Antibody edits against a Clostridiaceae oxidoreductase

The target is a pyridine nucleotide-disulphide oxidoreductase family protein from Clostridiaceae, possibly a single domain of it.

Target (residues cited without a chain label): MIKEKVLDLANHISNKKRGSKNEIKATDPEYMILELVVTNEMAEVALCMEIRKKVTAKEIAPLCGKALEETTKRLLELAEAGVCFVNQVDGIDIFWYDTWVPGIMEMMVNNKKNVKKYPQIARAFEAYGRVR

Starting antibody Fv (heavy chain HC and light chain LC, each numbered sequentially): VH: EVKLLESGPGLVQPSQTLSLTCTVSGFSHTKAADSWVRQPPGKGLEWIAAIGYVGTKNYNSALKSRLSINRDTSKSQVFLKMNSLQTEDTAIYFCTRIPVYEGRTYWGPGTMVTVSS VL: DIQMTQSPPSLSASLGDKVTITCQASQDASGFVAWYQQKPGKAPRQLIRYADELALGTPSRFSGSGSGRDFSFSISNVASEDIASYYCLQLDFPYTFGAGTKLEIK

The two are predicted to dock like this:
Amino acid sequence: MIKEKVLDLANHISNKKRGSKNEIKATDPEYMILELVVTNEMAEVALCMEIRKKVTAKEIAPLCGKALEETTKRLLELAEAGVCFVNQVDGIDIFWYDTWVPGIMEMMVNNKKNVKKYPQIARAFEAYGRVR
Amino acid sequence: EVKLLESGPGLVQPSQTLSLTCTVSGFSHTKAADSWVRQPPGKGLEWIAAIGYVGTKNYNSALKSRLSINRDTSKSQVFLKMNSLQTEDTAIYFCTRIPVYEGRTYWGPGTMVTVSS
Amino acid sequence: DIQMTQSPPSLSASLGDKVTITCQASQDASGFVAWYQQKPGKAPRQLIRYADELALGTPSRFSGSGSGRDFSFSISNVASEDIASYYCLQLDFPYTFGAGTKLEIK
């Protein structure tokens, strides 16, 4: 079953819209790599973020329409999955994500724990390089 | 300049359904959530409902069974419906827009709704 | 749900005074609070974000602090344009306002 919010996120990172001529489809490597480690709940939070713009959990939670605790959990999961960067400034976690390359594809492929658990990550990275 | 404008029926009768529209105009270049807040005459502010950027909805617990918030992004409009109106629902109703990356919240001027037989 | 107990309900100050308004949450308000100013006949204006961050355009004589259950808002050097009602808003859904504080200048 297709994770619809994860597919939306793949399009967002690609600066595309679902339904457009050049959309990212569920058969594309961008979706295939994300769906391995990202849930729809995580994607809902990431979709509220703007590419390469830093944000805290308390800033983005109203935009997501979620409790701060839930928003924080999803952001930390996104960071653990290799989608978001996190850095701590004055005791506060700050989150952002980049584009596919340099960015998310390289972070995912260099996550040895995830690549061991999901060999499909390496295949998705190779497919991305072939078609992009 | 971002502007919000509420529109609604003004006067309604008890037991009827309230339908309010908030129209957002002007340059808006960031992602935002939207909400409704009301204020009965001479009383404080009461938060009613919010809709997140991806459509997640939150409602005032006491009013939840009577409320529906929706959005039409193609028309830049946010809607509030409230069923089973009573006289205590008489208030000024405000809409708000909350663009996280702008560091501010926008408010409309409000629209008066009077519930009276 | 979190209820906010705001005090005092009204407050009279002289020009140049420092005034402090408090909100106490019925349980930990992990989303913090925002503070709003409402002048008669106008829509509210956000002054403070997330307990202590000034909203864009807020004069520095306004300040906020607090965490957990106890939050404070202060105006230093009160001016005549500060005549208004002030509200806290806790930011854990569902959001709830305090009852408000009316500030008058004597």

Nothing here is measured; every structure and outcome is a prediction.

1. HC A32 grazes L63, LC R49 grazes E59, and LC F93 rests against P62 and G65. Do HC A32->L, LC R49->Y and LC F93->Q strengthen the hold on the target? Prediction: no, binding gets much weaker. The variant has no reliable placement. Polar glutamine may replace the flat ring poorly, though any of the edits could be responsible.

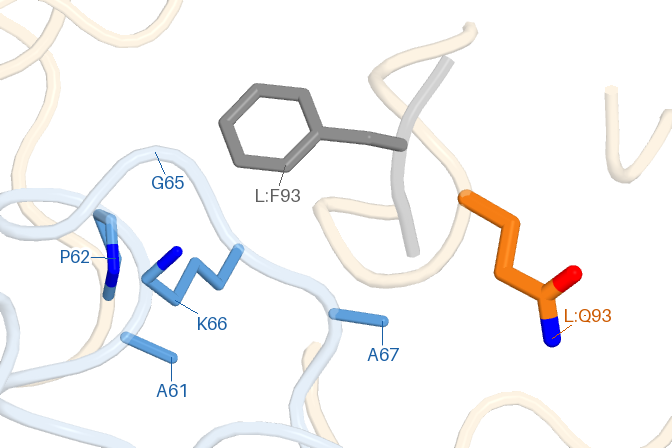
LC F93->Q near P62 and G65, overlaid on the earlier pose, with the old side chain gray, the new orange and target residues blue. The close-ups each come from a single predicted structure, whose polar contacts are dashed; only those that persist from model to model count as bonds in the text.

2. In CDR-L3, LC D92 brushes L68 and LC F93 covers P62 and G65. Is the version with LC D92->F and LC F93->L a better binder than the running best? Prediction: no, a far poorer one. Its position is uncertain. Leucine remains hydrophobic, so shape may matter here, or the added neighboring ring may interfere.

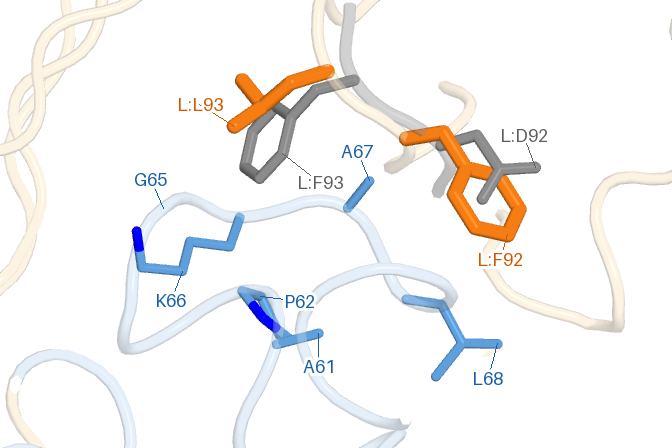
LC F93->L and LC D92->F near P62, G65 and L68.

3. HC Y53 lies against L47, C48 and L63, with a backbone hydrogen bond to L63. HC N58 hydrogen-bonds to the G65 backbone, and LC S30 skims L68. Gain, loss or no change from HC Y53->L, HC N58->K and LC S30->Y? Prediction: a large loss. No dependable complex emerges. Losing both a broad ring and a short hydrogen-bonding group plausibly undermines CDR-H2.

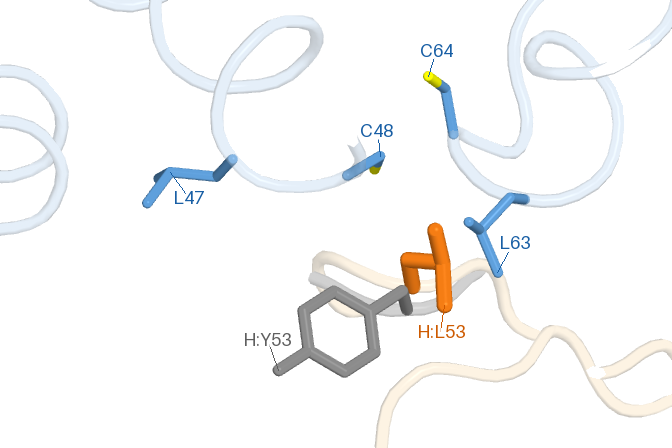
HC Y53->L near L47, C48 and L63, overlaid on the earlier pose.

4. HC T56 touches G65 and hydrogen-bonds to the C64 backbone, while HC N58 bonds to that of G65. Do HC T56->S and HC N58->D tighten binding? Prediction: no, it weakens sharply. The placement is unreliable. These similar-looking replacements remove a methyl group and an amide hydrogen-bond donor, either of which this loop may need.

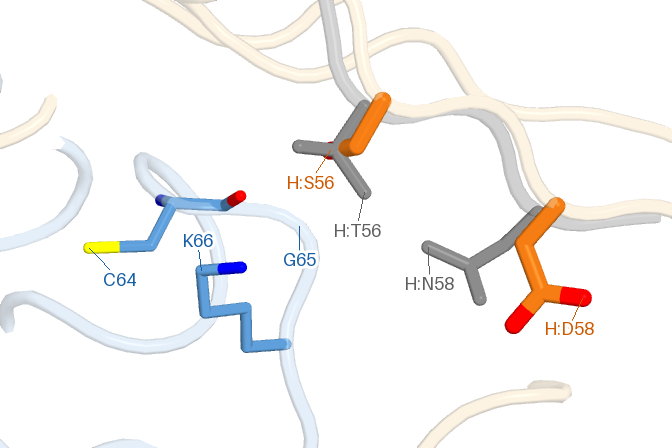
HC T56->S and HC N58->D near C64 and G65, overlaid on the earlier pose.

5. HC G52 sits close to L63, C64 and G65. LC Y50 contacts K58 and E59, bonding to the K58 backbone, and LC F93 meets P62 and G65. Do HC G52->L, LC Y50->A and LC F93->Y make a better binder? Prediction: no, a much poorer one. The fit is unresolved. Leucine may crowd the glycine's space, while alanine gives up the tyrosine's reach.

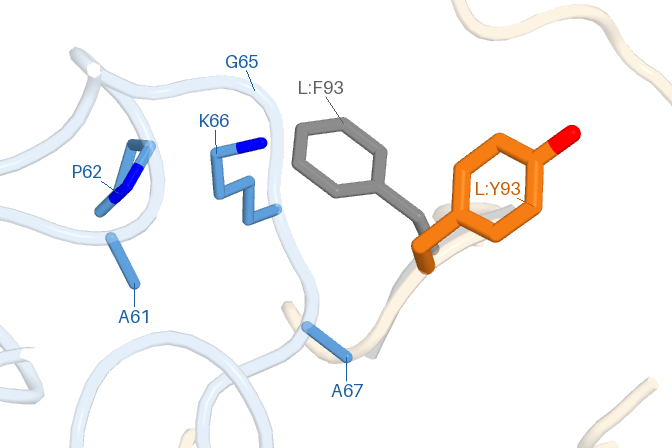
LC F93->Y near P62 and G65, overlaid on the earlier pose.

6. HC K31 hydrogen-bonds to H12 and the L47 and M49 backbones, and touches C48 and E50. HC Y53 covers L47, C48 and L63; HC V54 meets E44, L47 and C48. Gain, loss or no change from HC K31->Y, HC Y53->M and HC V54->W? Prediction: a heavy loss. No trustworthy arrangement appears. Tyrosine probably cannot reproduce lysine's bonding, and tryptophan may be too bulky.

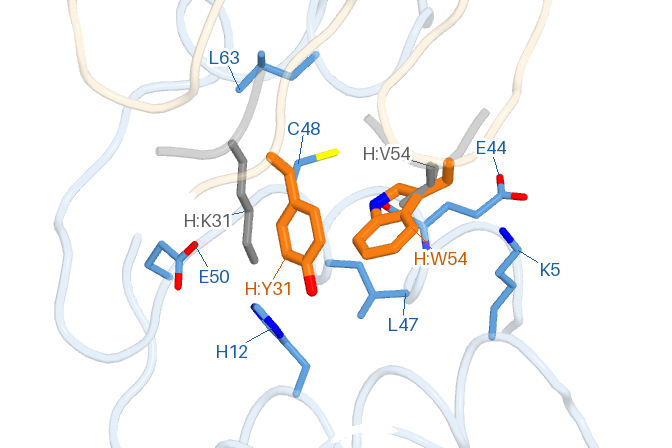
HC K31->Y and HC V54->W near H12, E44, L47 and C48.

7. HC Y101 in CDR-H3 lies against E50, K53, V55 and I60 and hydrogen-bonds to the E50 backbone. LC Y95 grazes P62. Do HC Y101->F and LC Y95->R strengthen the hold? Prediction: yes, binding strengthens, and both edits enter the running best. HC F101 retains E50, K53 and V55 without the hydrogen bond, and LC R95 still only grazes P62. LC Y50 loses E59, but LC D92 gains contact with A67 and a bond to the L68 backbone. Better seating of CDR-L3 may explain the result.

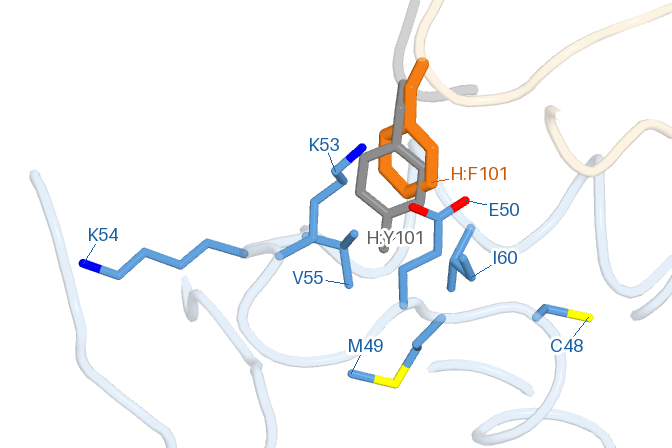
HC Y101->F near E50, K53, V55 and I60.

8. HC A32 brushes L63, while LC D92 touches A67 and bonds to the L68 backbone. Is the version with HC A32->M and LC D92->V better than the running best? Prediction: no, far poorer. Methionine adds no contact, and valine only skims A67. The binder shifts, breaking the HC T56 bond to C64 and parting LC F32 from P62. Valine's inability to replace aspartate's hydrogen bond may contribute.

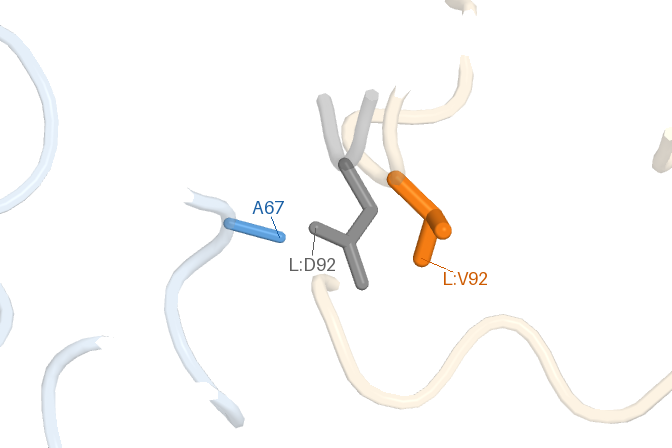
LC D92->V near A67, with the old binder overlaid on the new pose.

9. HC F101 rests on E50, K53 and V55, and LC G31 grazes K58. Gain, loss or no change from HC F101->L and LC G31->N? Prediction: a large loss. Leucine touches K53 and E59 but leaves E50 and V55. Asparagine gains contact and a hydrogen bond with K58. The ring's coverage likely matters more than that bond, although replacing flexible glycine could also be costly.

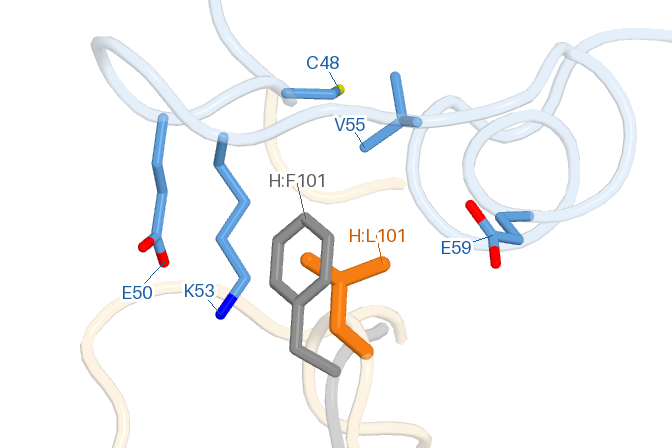
HC F101->L near E50, K53, V55 and E59.

10. HC K31 bonds to H12 and the L47 and M49 backbones, and LC D92 to the L68 backbone. Do HC K31->Y and LC D92->N improve the grip? Prediction: no, binding gets much weaker. The binder's position is uncertain. The lysine edit also appears in round 6, suggesting that its amino group is hard to replace, though neither round isolates it.

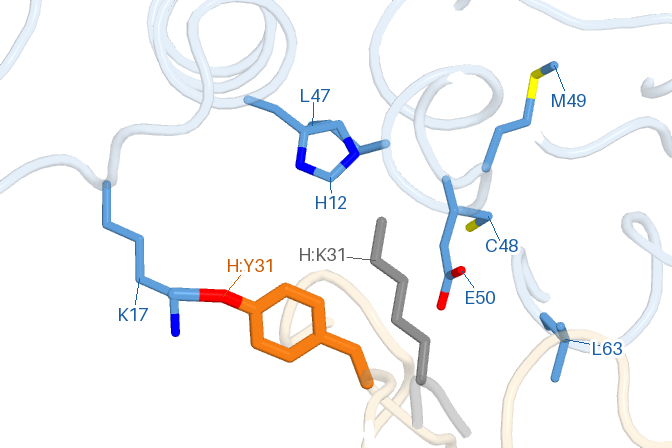
HC K31->Y near H12, L47 and M49.

11. HC G52 lies close to L63, C64 and G65, and LC F93 covers P62, G65 and K66. Do HC G52->K and LC F93->Y give a better binder? Prediction: no, a far poorer one. No reliable complex results. As in round 5, either a side chain replacing glycine or a hydroxyl added to the ring may cause crowding.

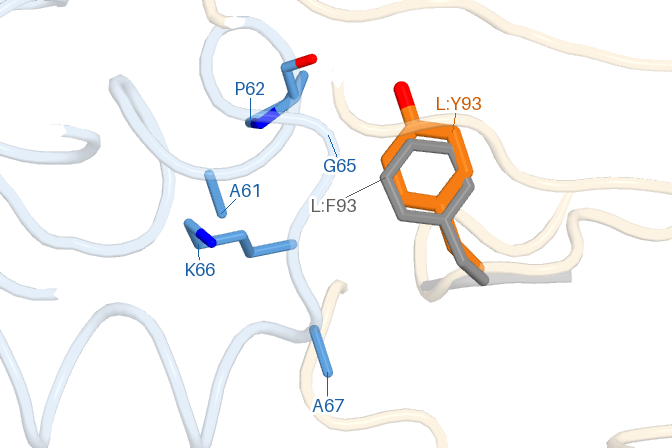
LC F93->Y near P62, G65 and K66, overlaid on the earlier pose.

12. HC V54 touches E44 and L47, and its backbone bonds to K5. HC P99 has no lasting target contact. Gain, loss or no change from HC V54->A and HC P99->A? Prediction: a gain, and both edits carry forward. HC A54 keeps those contacts, HC A99 adds none, and HC T56 loses its bond to C64. The contacts do not explain the gain; removing proline might let CDR-H3 settle differently.

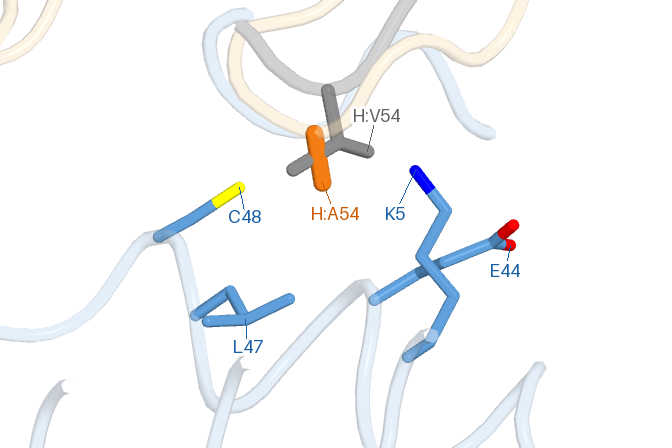
HC V54->A near K5, E44 and L47.

13. HC V100 meets E59 and L63. LC Y50 touches K58 and P62 and bonds to the K58 backbone, while LC D92 bonds to that of L68. Do HC V100->I, LC Y50->R and LC D92->N strengthen binding? Prediction: no, it weakens greatly. The placement is doubtful. Arginine puts positive charge beside K58, one possible cause.

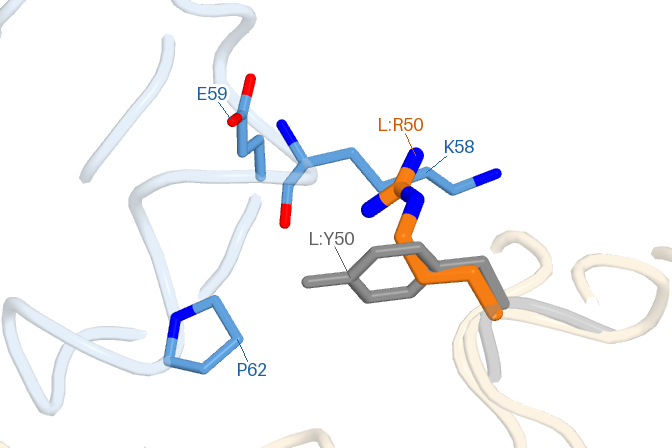
LC Y50->R near K58, E59 and P62, overlaid on the earlier pose.

14. HC A33 touches L63, HC Y53 covers L47, C48 and L63, and LC Y50 lies against K58 and P62. Is the version with HC A33->Q, HC Y53->I and LC Y50->R better than the running best? Prediction: no, much poorer. It finds no dependable position. Two rings disappear and a larger, polar side chain arrives by L63, probably spoiling the hydrophobic fit.

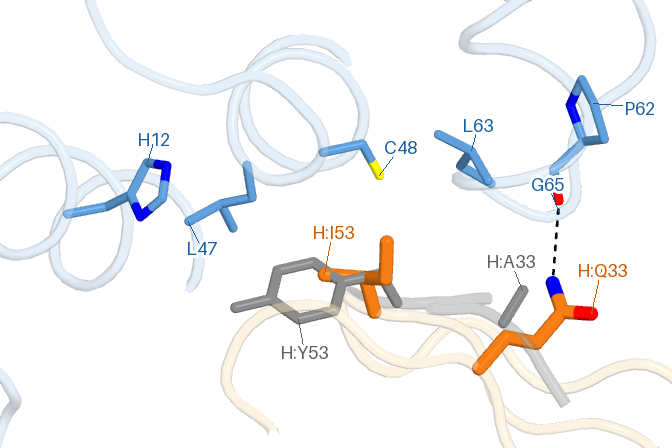
HC Y53->I and HC A33->Q near L47, C48 and L63.

15. HC T56 rests against G65, and HC V100 against E59 and L63. Gain, loss or no change from HC T56->K and HC V100->F? Prediction: a large loss. Lysine only brushes E44 and C64 through K66, while phenylalanine meets V55 and L63. The binder shifts, separating HC K31 from E50 and LC F32 from K58 and P62. The added bulk likely displaces it.

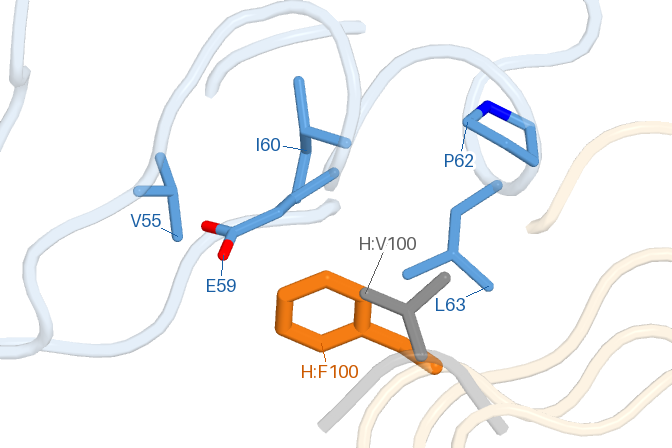
HC V100->F near V55, E59 and L63.

16. LC F32 contacts K58, P62 and L68; LC D92 touches A67 and bonds to the L68 backbone. Do LC F32->N and LC D92->E strengthen the hold? Prediction: no, binding stays roughly where it is, and the running best stands. Asparagine merely skims L68, and glutamate sits near the like-charged E69. A new HC T56 hydrogen bond to E44 and an LC E53 salt bridge with K58 may compensate.

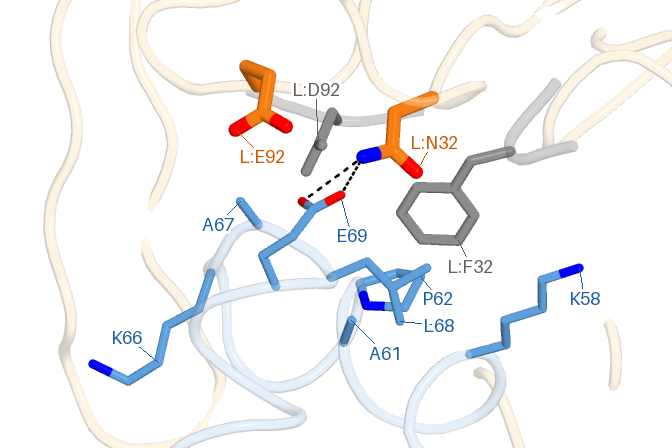
LC F32->N and LC D92->E near K58, P62, L68 and E69.

17. HC G103 has no lasting target contact, the LC S30 backbone bonds to K58, and LC F32 touches K58, P62 and L68. Do HC G103->N, LC S30->H and LC F32->M make a better binder? Prediction: yes, and all three are kept. HC N103 stays clear of the target, LC H30 takes over L68, and LC M32 retains K58 and P62. HC T56 gains K66 and LC F93 gains contact with P62, while HC K31 loses E50 and LC Y50 its K58 backbone bond. Flexible methionine and histidine may share this surface more comfortably.

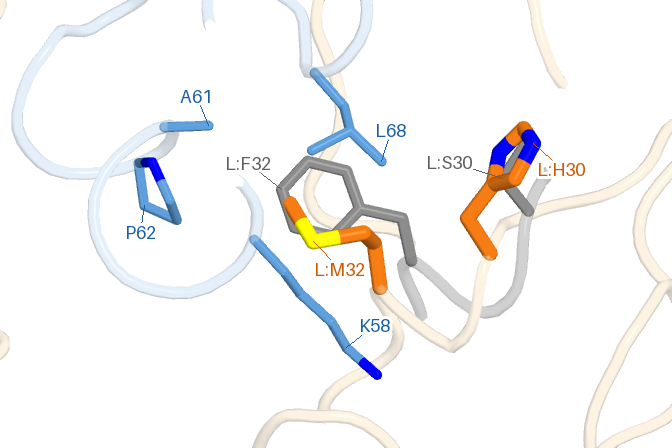
LC F32->M and LC S30->H near K58, P62 and L68.

The overall best combines rounds 7, 12 and 17. It has a confidently modelled interface and is predicted to bind far better than the start.

Final design: VH: EVKLLESGPGLVQPSQTLSLTCTVSGFSHTKAADSWVRQPPGKGLEWIAAIGYAGTKNYNSALKSRLSINRDTSKSQVFLKMNSLQTEDTAIYFCTRIAVFENRTYWGPGTMVTVSS VL: DIQMTQSPPSLSASLGDKVTITCQASQDAHGMVAWYQQKPGKAPRQLIRYADELALGTPSRFSGSGSGRDFSFSISNVASEDIASYYCLQLDFPRTFGAGTKLEIK

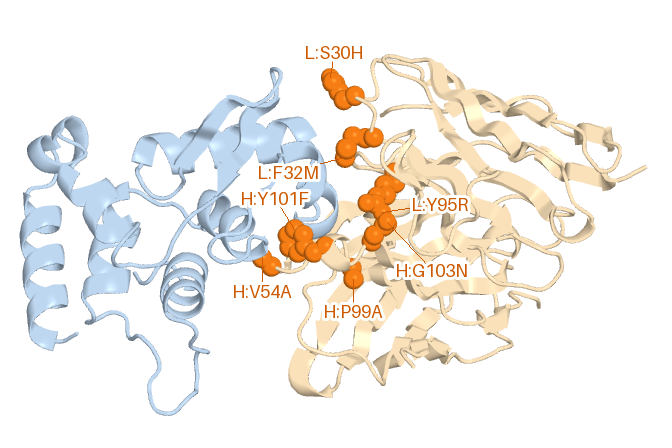
The final complex, with the target pale blue, the binder pale orange and changed side chains as orange spheres.

What does this target want from a binder? Because the edits come in groups, each preference is an inference. The predictions favor aromatic rings on its hydrophobic surfaces: HC Y53 over L47, C48 and L63, HC F101 around V55 and I60, LC Y50 along K58, and LC F93 over P62 and G65. They favor hydrogen bonds from HC K31 to H12 and the L47 and M49 backbones, HC N58 to the G65 backbone, and LC D92 to the L68 backbone, although glutamate is tolerated at that last position in one pairing.

Compact residues suit HC A33, HC G52, HC A54, HC T56 and HC V100. CDR-L1 is more permissive, with LC H30 and LC M32 covering L68, K58 and P62 in the best model. The predictions argue against adding bulk near L63 through G65, trading those four rings for non-aromatic side chains, and replacing LC Y50 with a positive charge beside K58.